The starting design is a 69-residue minibinder that lays one of its three strands alongside a strand of its target, a peptidase S24/S26A/S26B/S26C domain-containing protein from Bacteroidales. Every structure and every effect on binding described here comes from computation, not from experiment.

Target sequence: MESMFVFRQYMTDQPNLELKITLPNESMLSEVTSLLQTGHRVKLRARGNSMLPFITGDRDSIILQKKKTVHRGDIVLARIPERGYILHRIIAIRDNEMTLMGDGNLQATELCNRDQICGTVIEIIRNGRYIRCTSVTEQCKAWLWMWLRPLRRYLLAICRIERRLHV

Starting binder: MEPDEVLLVDDDGNEYIAIKVLVEPIEEGKPPYYVFFVFRKDNPEKPYRKIKAPVDPNAWEEMLEKLLQ

The predicted pose of the binder on its target:
């Protein structure tokens, strides 16, 4: 296959491409998991909006790193056997079992084991700004978000209105 | 404003999805690099190719040249 003409057309001249690219999460994220297990940091574009308002899909990027320990409030990439890969916040830890919940979810949670955690989000990149997840400010925001779970429906509605007005 | 994901089409009409992933090695002194995951759209469960390139403005062109080899 030696055609340069068609490939070149897609590299830089795709400003109006309307294709919604559905990524093969399993294949790519399996490779990413292997890189994380060797200790590397990996930057990925966020997909989906289950982590609103902390992570906006298709706009924010995240930096992942595998850590030896995880804590309540961490955002983790986990492989759940029946679900595949998810990126959610740890809201509870009991022994070797963790409860995960997307920040944008009202009720849905997942259970996972420590060995199903592929990596932890250490930074969020938004509009060129680096937001450290380990900072005191971000930890306070995460804790407050978990505490305000009963009000989450209203808080998320405000976020959706702001997104429409700005986008 | 460089894209992280693009659709590629060859002369035969085969469609590929190419995704640029930044990797920061843990090893001291090693620079960051890109890994491009190129999938066939009709068989996305396996990468078609994985292509490493240094971080520079020409990374997409280097990926494309290696893809065509």
């Amino acid at each position: 296959m030696e055609s340069m003409f068609v490939f070149r057309q897609y590299m830089t001249d795709q400003p109006n491409l309307e294709l919604k690219i559905t990524l093969p999460n399993e294949s790519m994220l399996s490779e990413v998991t292997s890189l994380l297990q060797t200790g590397h940091r990996v930057k990925l574009r966020a997909r989906g909006n289950s982590m609103l308002p902390f992570i906006t899909g298709d706009r924010d990027s995240i930096i992942l790193q595998k850590k030896k320990t995880v804590h309540r409030g961490d955002i983790v990439l986990a492989r759940i056997p029946e679900r595949g890969y998810i990126l959610h916040r740890i809201i509870a830890i009991r022994d070797n079992e963790m409860t995960l919940m997307g920040d944008g979810n009202l009720q849905a949670t997942e259970l996972c084991n420590r060995d199903q955690i592929c990596g932890t989000v250490i930074e969020i990149i938004r509009n060129g700004r680096y937001i450290r997840c380990t900072s005191v400010t971000e930890q306070c925001k995460a804790w407050l978000w978990m505490w305000l779970r009963p009000l989450r429906r209203y808080l998320l509605a405000i976020c959706r209105i702001e997104r429409r007005l700005h986008v | 404003m460089e894209p992280d994901e693009v659709l590629l089409v060859d002369d035969d009409g085969n469609e590929y999805i190419a995704i640029k992933v930044l990797v920061e090695p843990i090893e001291e002194g090693k620079p960051p690099y890109y890994v491009f995951f190129v999938f066939r759209k009709d068989n996305p469960e396996k990468p078609y190719r994985k292509i490493k390139a240094p971080v520079d403005p020409n990374a997409w062109e280097e990926m494309l040249e290696k893809l065509l080899q």

In the binder's second strand, Leu22 and Glu24 form backbone hydrogen bonds with target Lys43 and Arg41, while Ile19, Val21 and Val23 rest against target Leu23, Met28, Leu44 and His40. From the third strand, Phe37 and Phe39 meet a target helix at Met28, and Lys50 forms a salt bridge with target Glu31. The binder's first strand and helix gather around Phe7, in a loop near the target's N-terminus, and binder Asp4 and Glu5 pair with target Arg45 and Arg47. Each step changes the parent, meaning the best binder so far.

The first step, D11W, is predicted to weaken binding. Asp11, in a binder loop, only grazes target Val6, whereas the much larger tryptophan leans on target Met4. The binder shifts and picks up contacts along its first two strands, but its Glu5 loses the salt bridge to target Arg47. The added contacts apparently do not repay the rearrangement, and Asp11 stays.

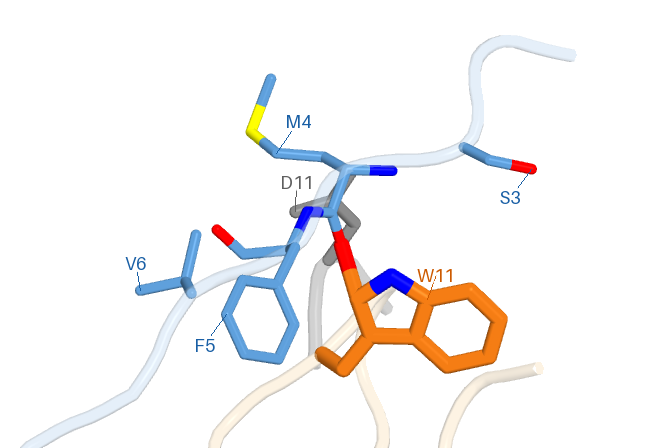
D11W near target Met4, Phe5 and Val6, with the old binder overlaid on the new pose, the old side chain in gray, the new one in orange and target residues in blue. Dashes in these pictures mark polar contacts in a single prediction; the discussion ignores those that don't recur across predictions.

With V23E, in the second strand, computed binding goes down. Glutamate keeps the valine's contact with target His40 and adds a hydrogen bond to it, but binder Ile26 and Phe37 come away from target Gly39 and Met28, respectively. A charge probably sits poorly so near the hydrophobic target Leu35, even with a bonding partner available.

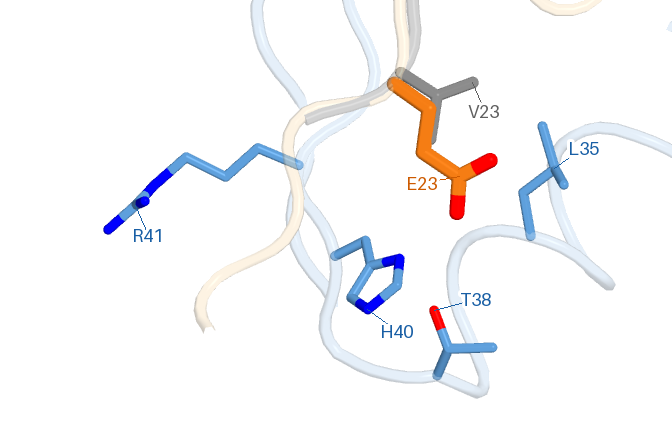
V23E with target Leu35, Thr38, His40 and Arg41.

Combining D10V and E61R brings a predicted loss. Val10 in the first strand forms a backbone hydrogen bond with target Val6, which aspartate only skimmed, and Arg61 in the helix just reaches target Phe7 and Gln9. Meanwhile the binder moves, breaking the salt bridges of its Asp4 and Glu5 and drawing Phe37 off target Met28. The two substitutions cannot be judged separately, and neither is kept.

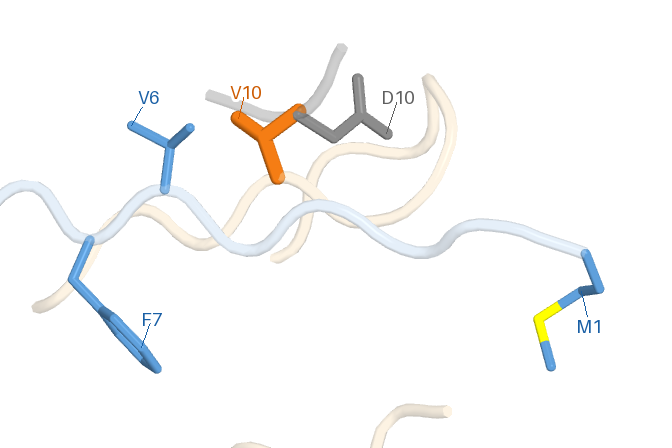
D10V beside target Met1, Val6 and Phe7.

I17V leaves computed binding about where it was. Shortening this second-strand side chain exchanges a contact with target Ile21 for one with target Leu23, which binder Phe39 now touches too. Either branched hydrophobic residue seems to serve, and the parent retains isoleucine.

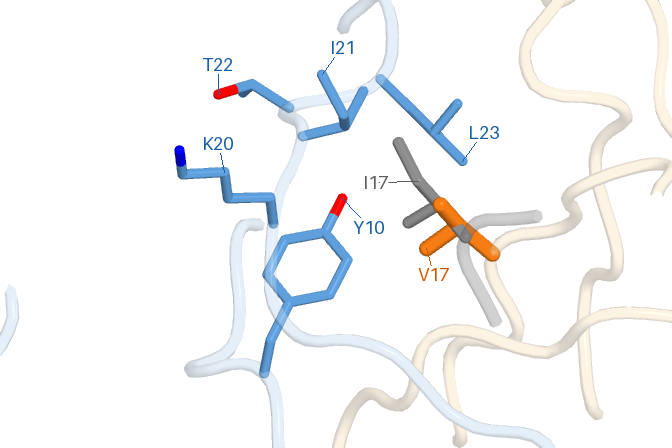
I17V among target Tyr10, Ile21 and Leu23.

The model sees little difference with K46L. Lys46, in a binder loop, has a hydrogen bond through its backbone to target Ser27, while leucine makes no lasting contact. That bond appears dispensable, but the substitution offers no advantage and is set aside.

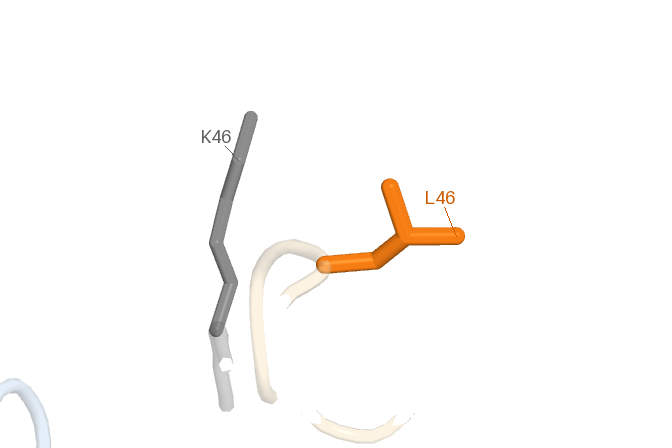
K46L with the old binder overlaid on the new pose and no target residue near enough to draw.

A binder carrying D10I and E27H is far less likely to bind, by the model. In the parent, Asp10 and Glu27 merely brush target Val6 and His40, respectively. The variant cannot be placed reliably on the target, and such faint original contacts do not explain why. Both variants with a branched hydrophobic residue at binder position 10 fare worse, though each has a second substitution that could be responsible.

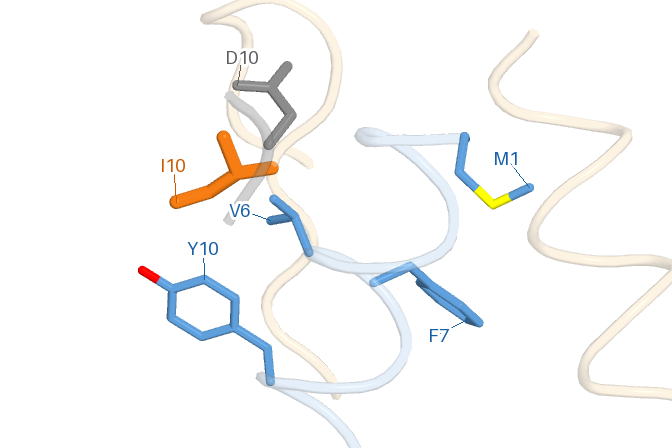
D10I with target Met1, Val6, Phe7 and Tyr10.

F37H produces a large predicted loss. The phenyl ring of binder Phe37 lies against Met28 and Glu31 on the target helix, and with histidine there the model finds no dependable binding arrangement. Histidine is still a flat ring, but it is smaller and more polar, which suggests that this patch needs a broad nonpolar surface.

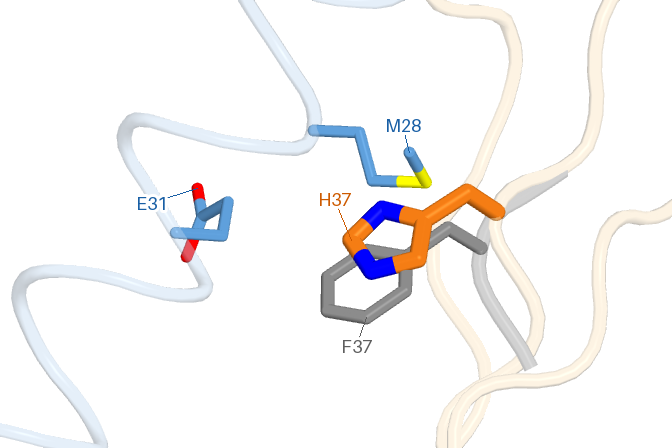
F37H next to target Met28 and Glu31.

Near the binder's N-terminus, P3N has no appreciable effect on predicted binding. Proline lightly touches target Met11, and asparagine does the same while also brushing target Leu19. The binder resettles, gaining contacts with target Phe7 and Leu35 while giving up the salt bridge to target Arg45 and the contact between its Phe37 and target Met28. These changes may simply cancel, and Pro3 remains.

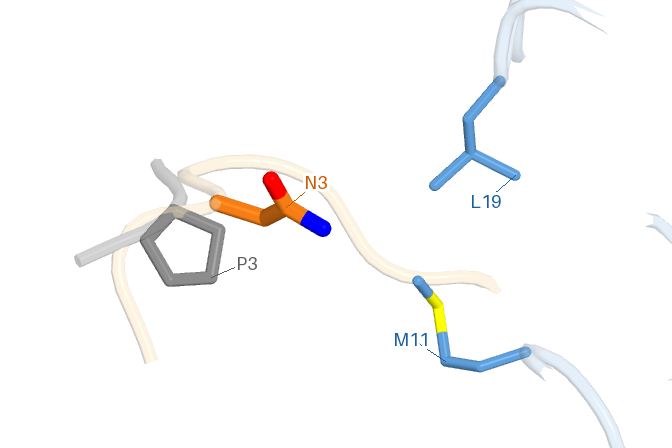
P3N near target Met11 and Leu19.

L64A, in the binder's helix, is predicted to strengthen binding, and the variant becomes the parent. Leucine presses against target Phe7, whereas alanine has no persistent partner on the target. Elsewhere, binder Asp11 gains a backbone hydrogen bond with target Met4. One reading is that the smaller side chain, which suits a helix well, leaves room for the target's N-terminal loop to settle along the binder.

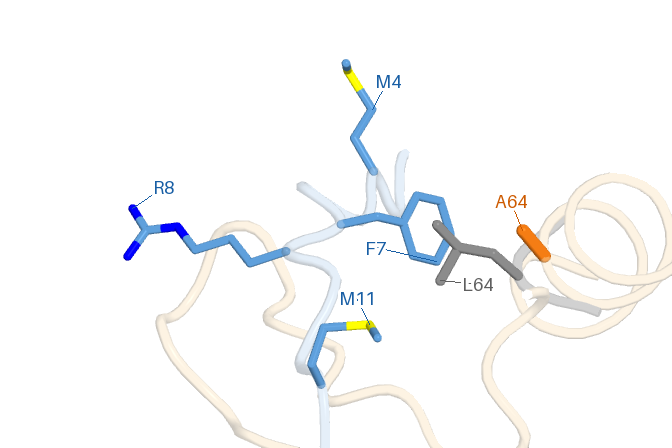
L64A with target Met4, Phe7, Arg8 and Met11.

Computed binding drops sharply with F37Q. Glutamine replaces the ring that covers target Met28 and Glu31 with a flexible polar amide, and no trustworthy placement of the binder results. Together with the histidine variant, this points to hydrophobic bulk as what binder position 37 supplies, whether to the interface, to the binder's own fold or to both.

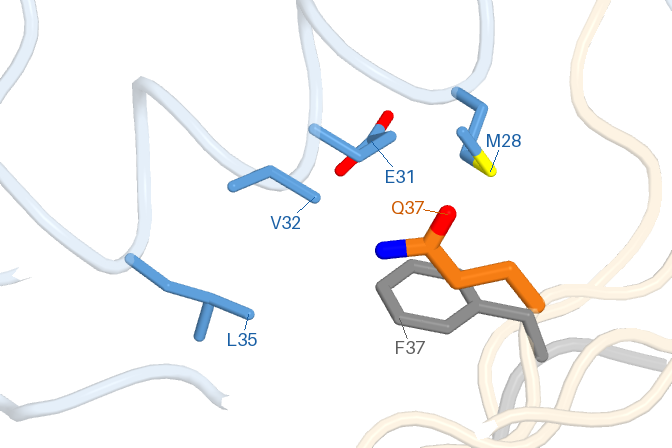
F37Q facing target Met28, Glu31, Val32 and Leu35.

Further along the third strand, F39S makes the design less likely to bind, by the model. Binder Phe39 rests on target Met28, while the short, polar serine holds no contact. Some distance away, binder Pro25 and Ile26 lose their packing against target His40, and Ile26 trades its hydrogen bond to target Gly39 for one to His40. The ring may therefore help seat the whole sheet.

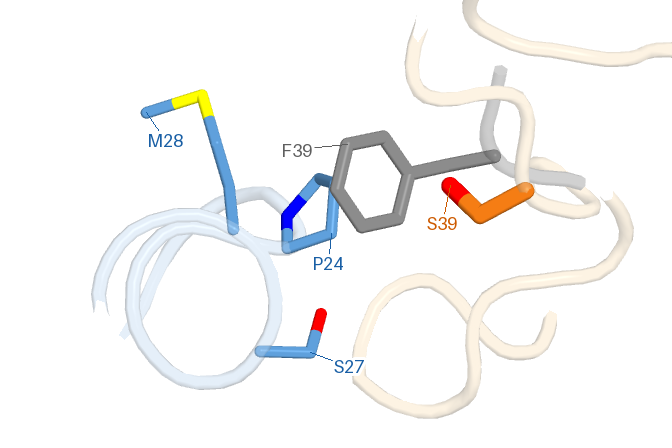
F39S beside target Pro24, Ser27 and Met28.

The next step pairs L8P with L67A and is predicted to weaken binding. Binder Leu8 and Leu67 lie against target Phe7 and Phe5, respectively, and neither replacement keeps its contact. The binder shifts, losing the salt bridge to target Arg47 and the backbone bond to target Met4. Proline lacks a backbone NH and may distort the first strand, but its effect cannot be separated from that of the alanine.

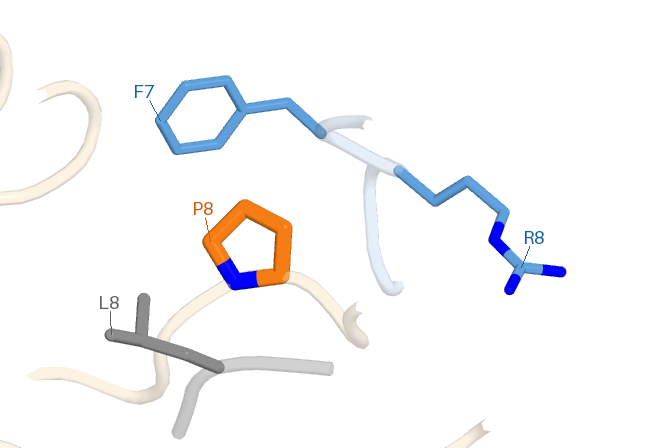
L8P near target Phe7 and Arg8, with the old binder overlaid on the new pose.

V6R and P47I together give a predicted gain, and both join L64A in the parent. In the first strand, Val6 touches target Gln9, a contact that arginine gives up. In the loop after the third strand, Ile47 settles against target Ser27, which proline hardly reached. That closer fit is a plausible cause, though neither substitution is tested alone. The bond from binder Asp11 to target Met4 disappears, so it does not seem essential.

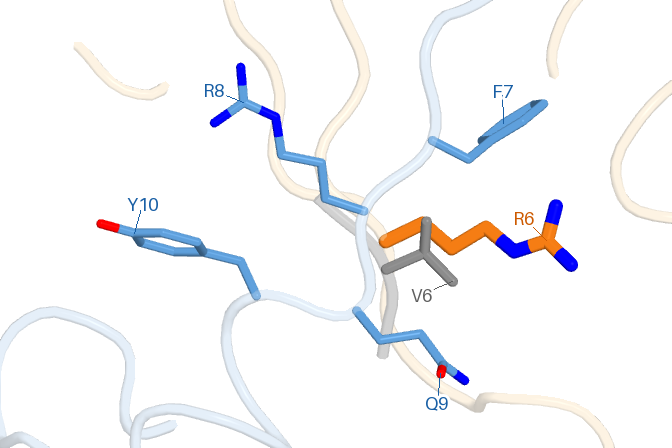
V6R with target Phe7, Arg8, Gln9 and Tyr10.

V23Y is predicted to weaken binding greatly. Binder Val23 fits against target Leu35 and His40, whereas tyrosine contacts target Leu35 and Val42, and binder Tyr33 gains a hydrogen bond to target His40. These contacts alone do not account for so large a loss, but the ring may be too bulky for the space beside the paired strands. With the glutamate result, this suggests a site suited to a small nonpolar residue.

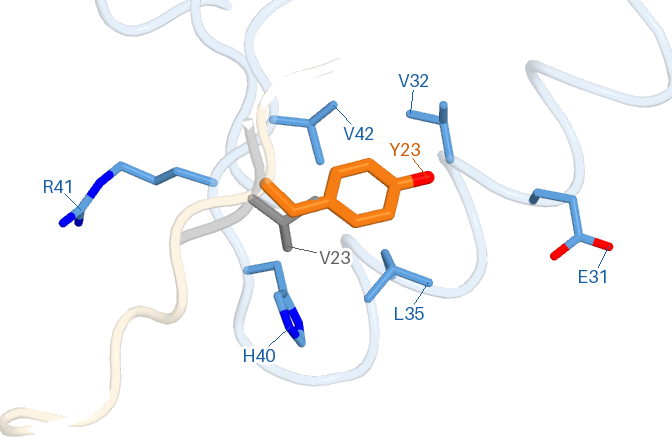
V23Y among target Leu35, His40, Arg41 and Val42.

With F39Q, computed binding goes down. In this parent Phe39 only skims target Pro24, Ser27 and Met28, and glutamine forms a hydrogen bond to that serine. Binder Asp4 also switches its salt bridge from target Arg45 to Arg47. As with F39S, a polar side chain seems a poor replacement for hydrophobic cover, even when the ring is loosely seated.

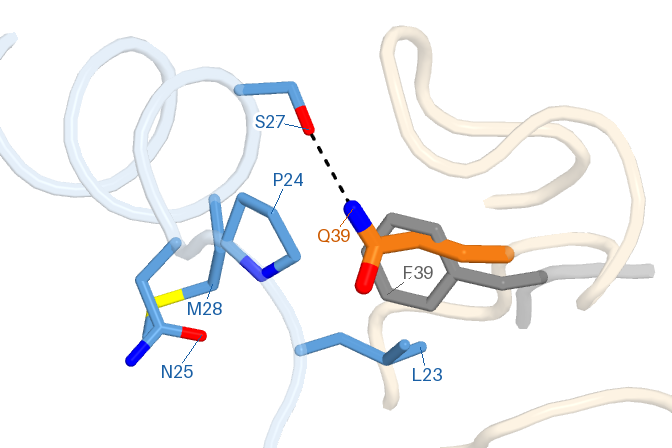
F39Q with target Pro24, Asn25, Ser27 and Met28.

E24Y comes out about level with the parent in predicted binding. The backbone hydrogen bond from this second-strand position to target Arg41 survives, and the tyrosine ring adds contacts with target Arg41 and Ile63. Since two such different side chains perform alike, the backbone pairing is probably what matters most here. Glutamate is retained.

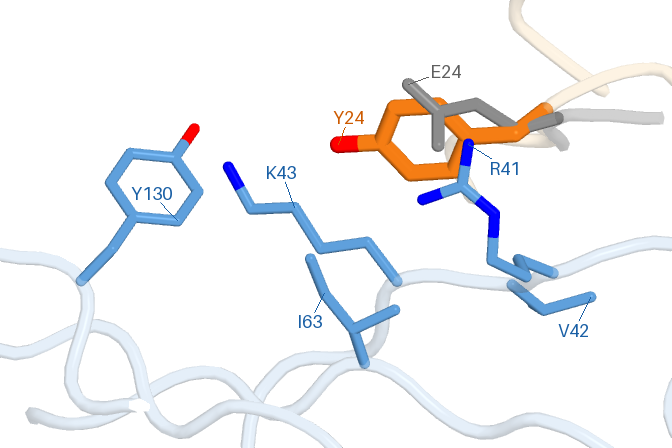
E24Y beside target Arg41, Lys43, Ile63 and Tyr130.

Making L22I and F39H at once leads to a large predicted loss. Binder Ile22 preserves both the backbone bond and the side-chain contact that leucine has with target Lys43. His39 loses even the light contacts of phenylalanine, and binder Val21 parts from target Leu44. The result agrees with the other polar replacements of Phe39, although the branched isoleucine could also contribute by disturbing its neighbour in the strand.

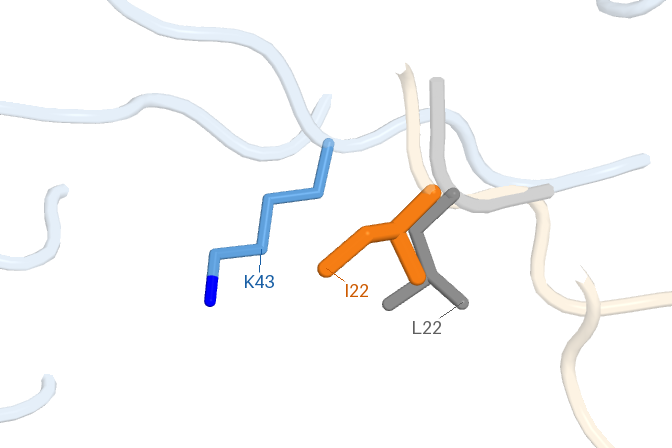
L22I alongside target Lys43.

Computed binding goes up with E2D, which is carried into the parent. Neither glutamate nor aspartate at this N-terminal binder position holds a contact with the target. The differences lie elsewhere: binder Phe39 now rests against target Asn25 and Met28, binder Tyr33 hydrogen-bonds to target His40, and binder Asp4 loses its salt bridge to target Arg45. Firmer seating of Phe39 could help, but the contacts do not show how a shorter acid brings it about.

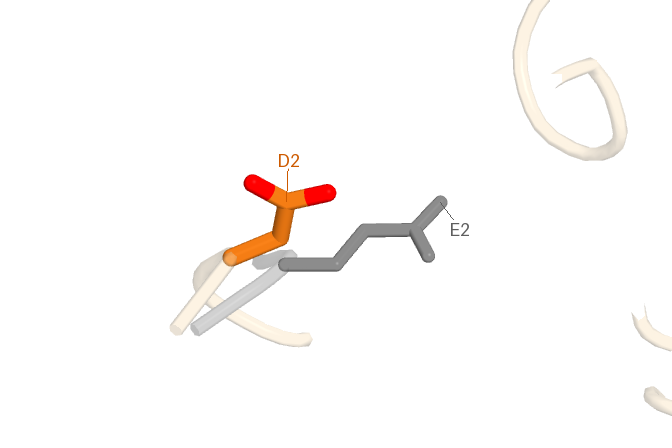
E2D, with no target residue close enough to be shown.

I26D leaves the binder less likely to bind, by the model. Ile26, in the loop after the second strand, forms a backbone hydrogen bond with target Gly39 and nestles among target Gly39, His40, Arg41 and Gln65. Aspartate keeps only a contact with the glycine. The binder shifts, its Val23 leaves target Leu35, and its Pro25 and Tyr33 lose interactions with target His40. The isoleucine seems to secure this end of the interface in a way that a short, charged side chain cannot.

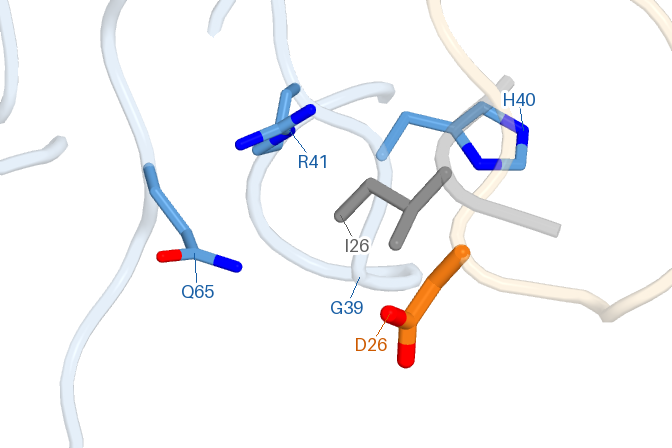
I26D with target Gly39, His40, Arg41 and Gln65.

The highest-ranked variant in the series carries E2D, V6R, P47I and L64A. By the model it is far more likely to bind than the starting design, and its interface is predicted with confidence.

Its sequence is: MDPDERLLVDDDGNEYIAIKVLVEPIEEGKPPYYVFFVFRKDNPEKIYRKIKAPVDPNAWEEMAEKLLQ

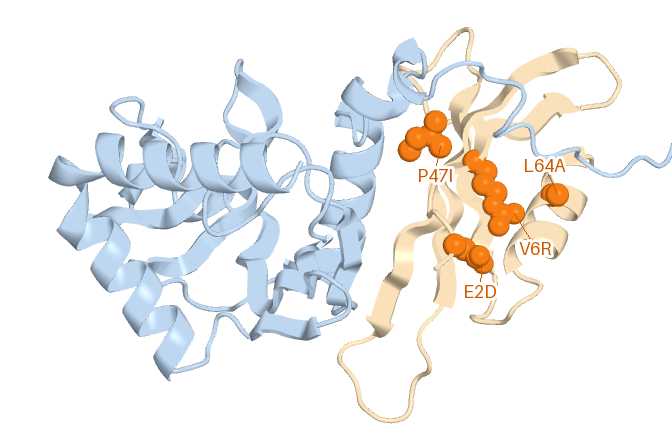
The whole final complex, with the target in pale blue, the binder in pale orange and the side chains that differ from the start as orange spheres.

For this target, the predictions favor a binder that pairs its backbone with target Gly39, Arg41 and Lys43, as binder positions 26, 24 and 22 do, and covers the adjoining surface with hydrophobic side chains. Binder Ile19 and Val21 provide that cover at target Leu23, Met28 and Leu44, though neither is varied here. Among the residues compared, the model prefers a compact valine at binder position 23, isoleucine at 26, and phenylalanine at both 37 and 39, over target Met28. Around this core, the best variant has polar links from its Tyr33 to target His40 and from its Lys50 to target Glu31.

The periphery allows more freedom. Alanine is favored over leucine at binder position 64 and aspartate over glutamate at 2, while Ile47 and Arg6 are supported only as a pair. Binder positions 3, 17, 24 and 46 each tolerate the one alternative tried. The predictions argue against charge or a large ring at binder position 23, an acid at 26, and polar residues at 37 or 39, and they show no benefit from giving up a hydrophobic fit in this core for an extra hydrogen bond.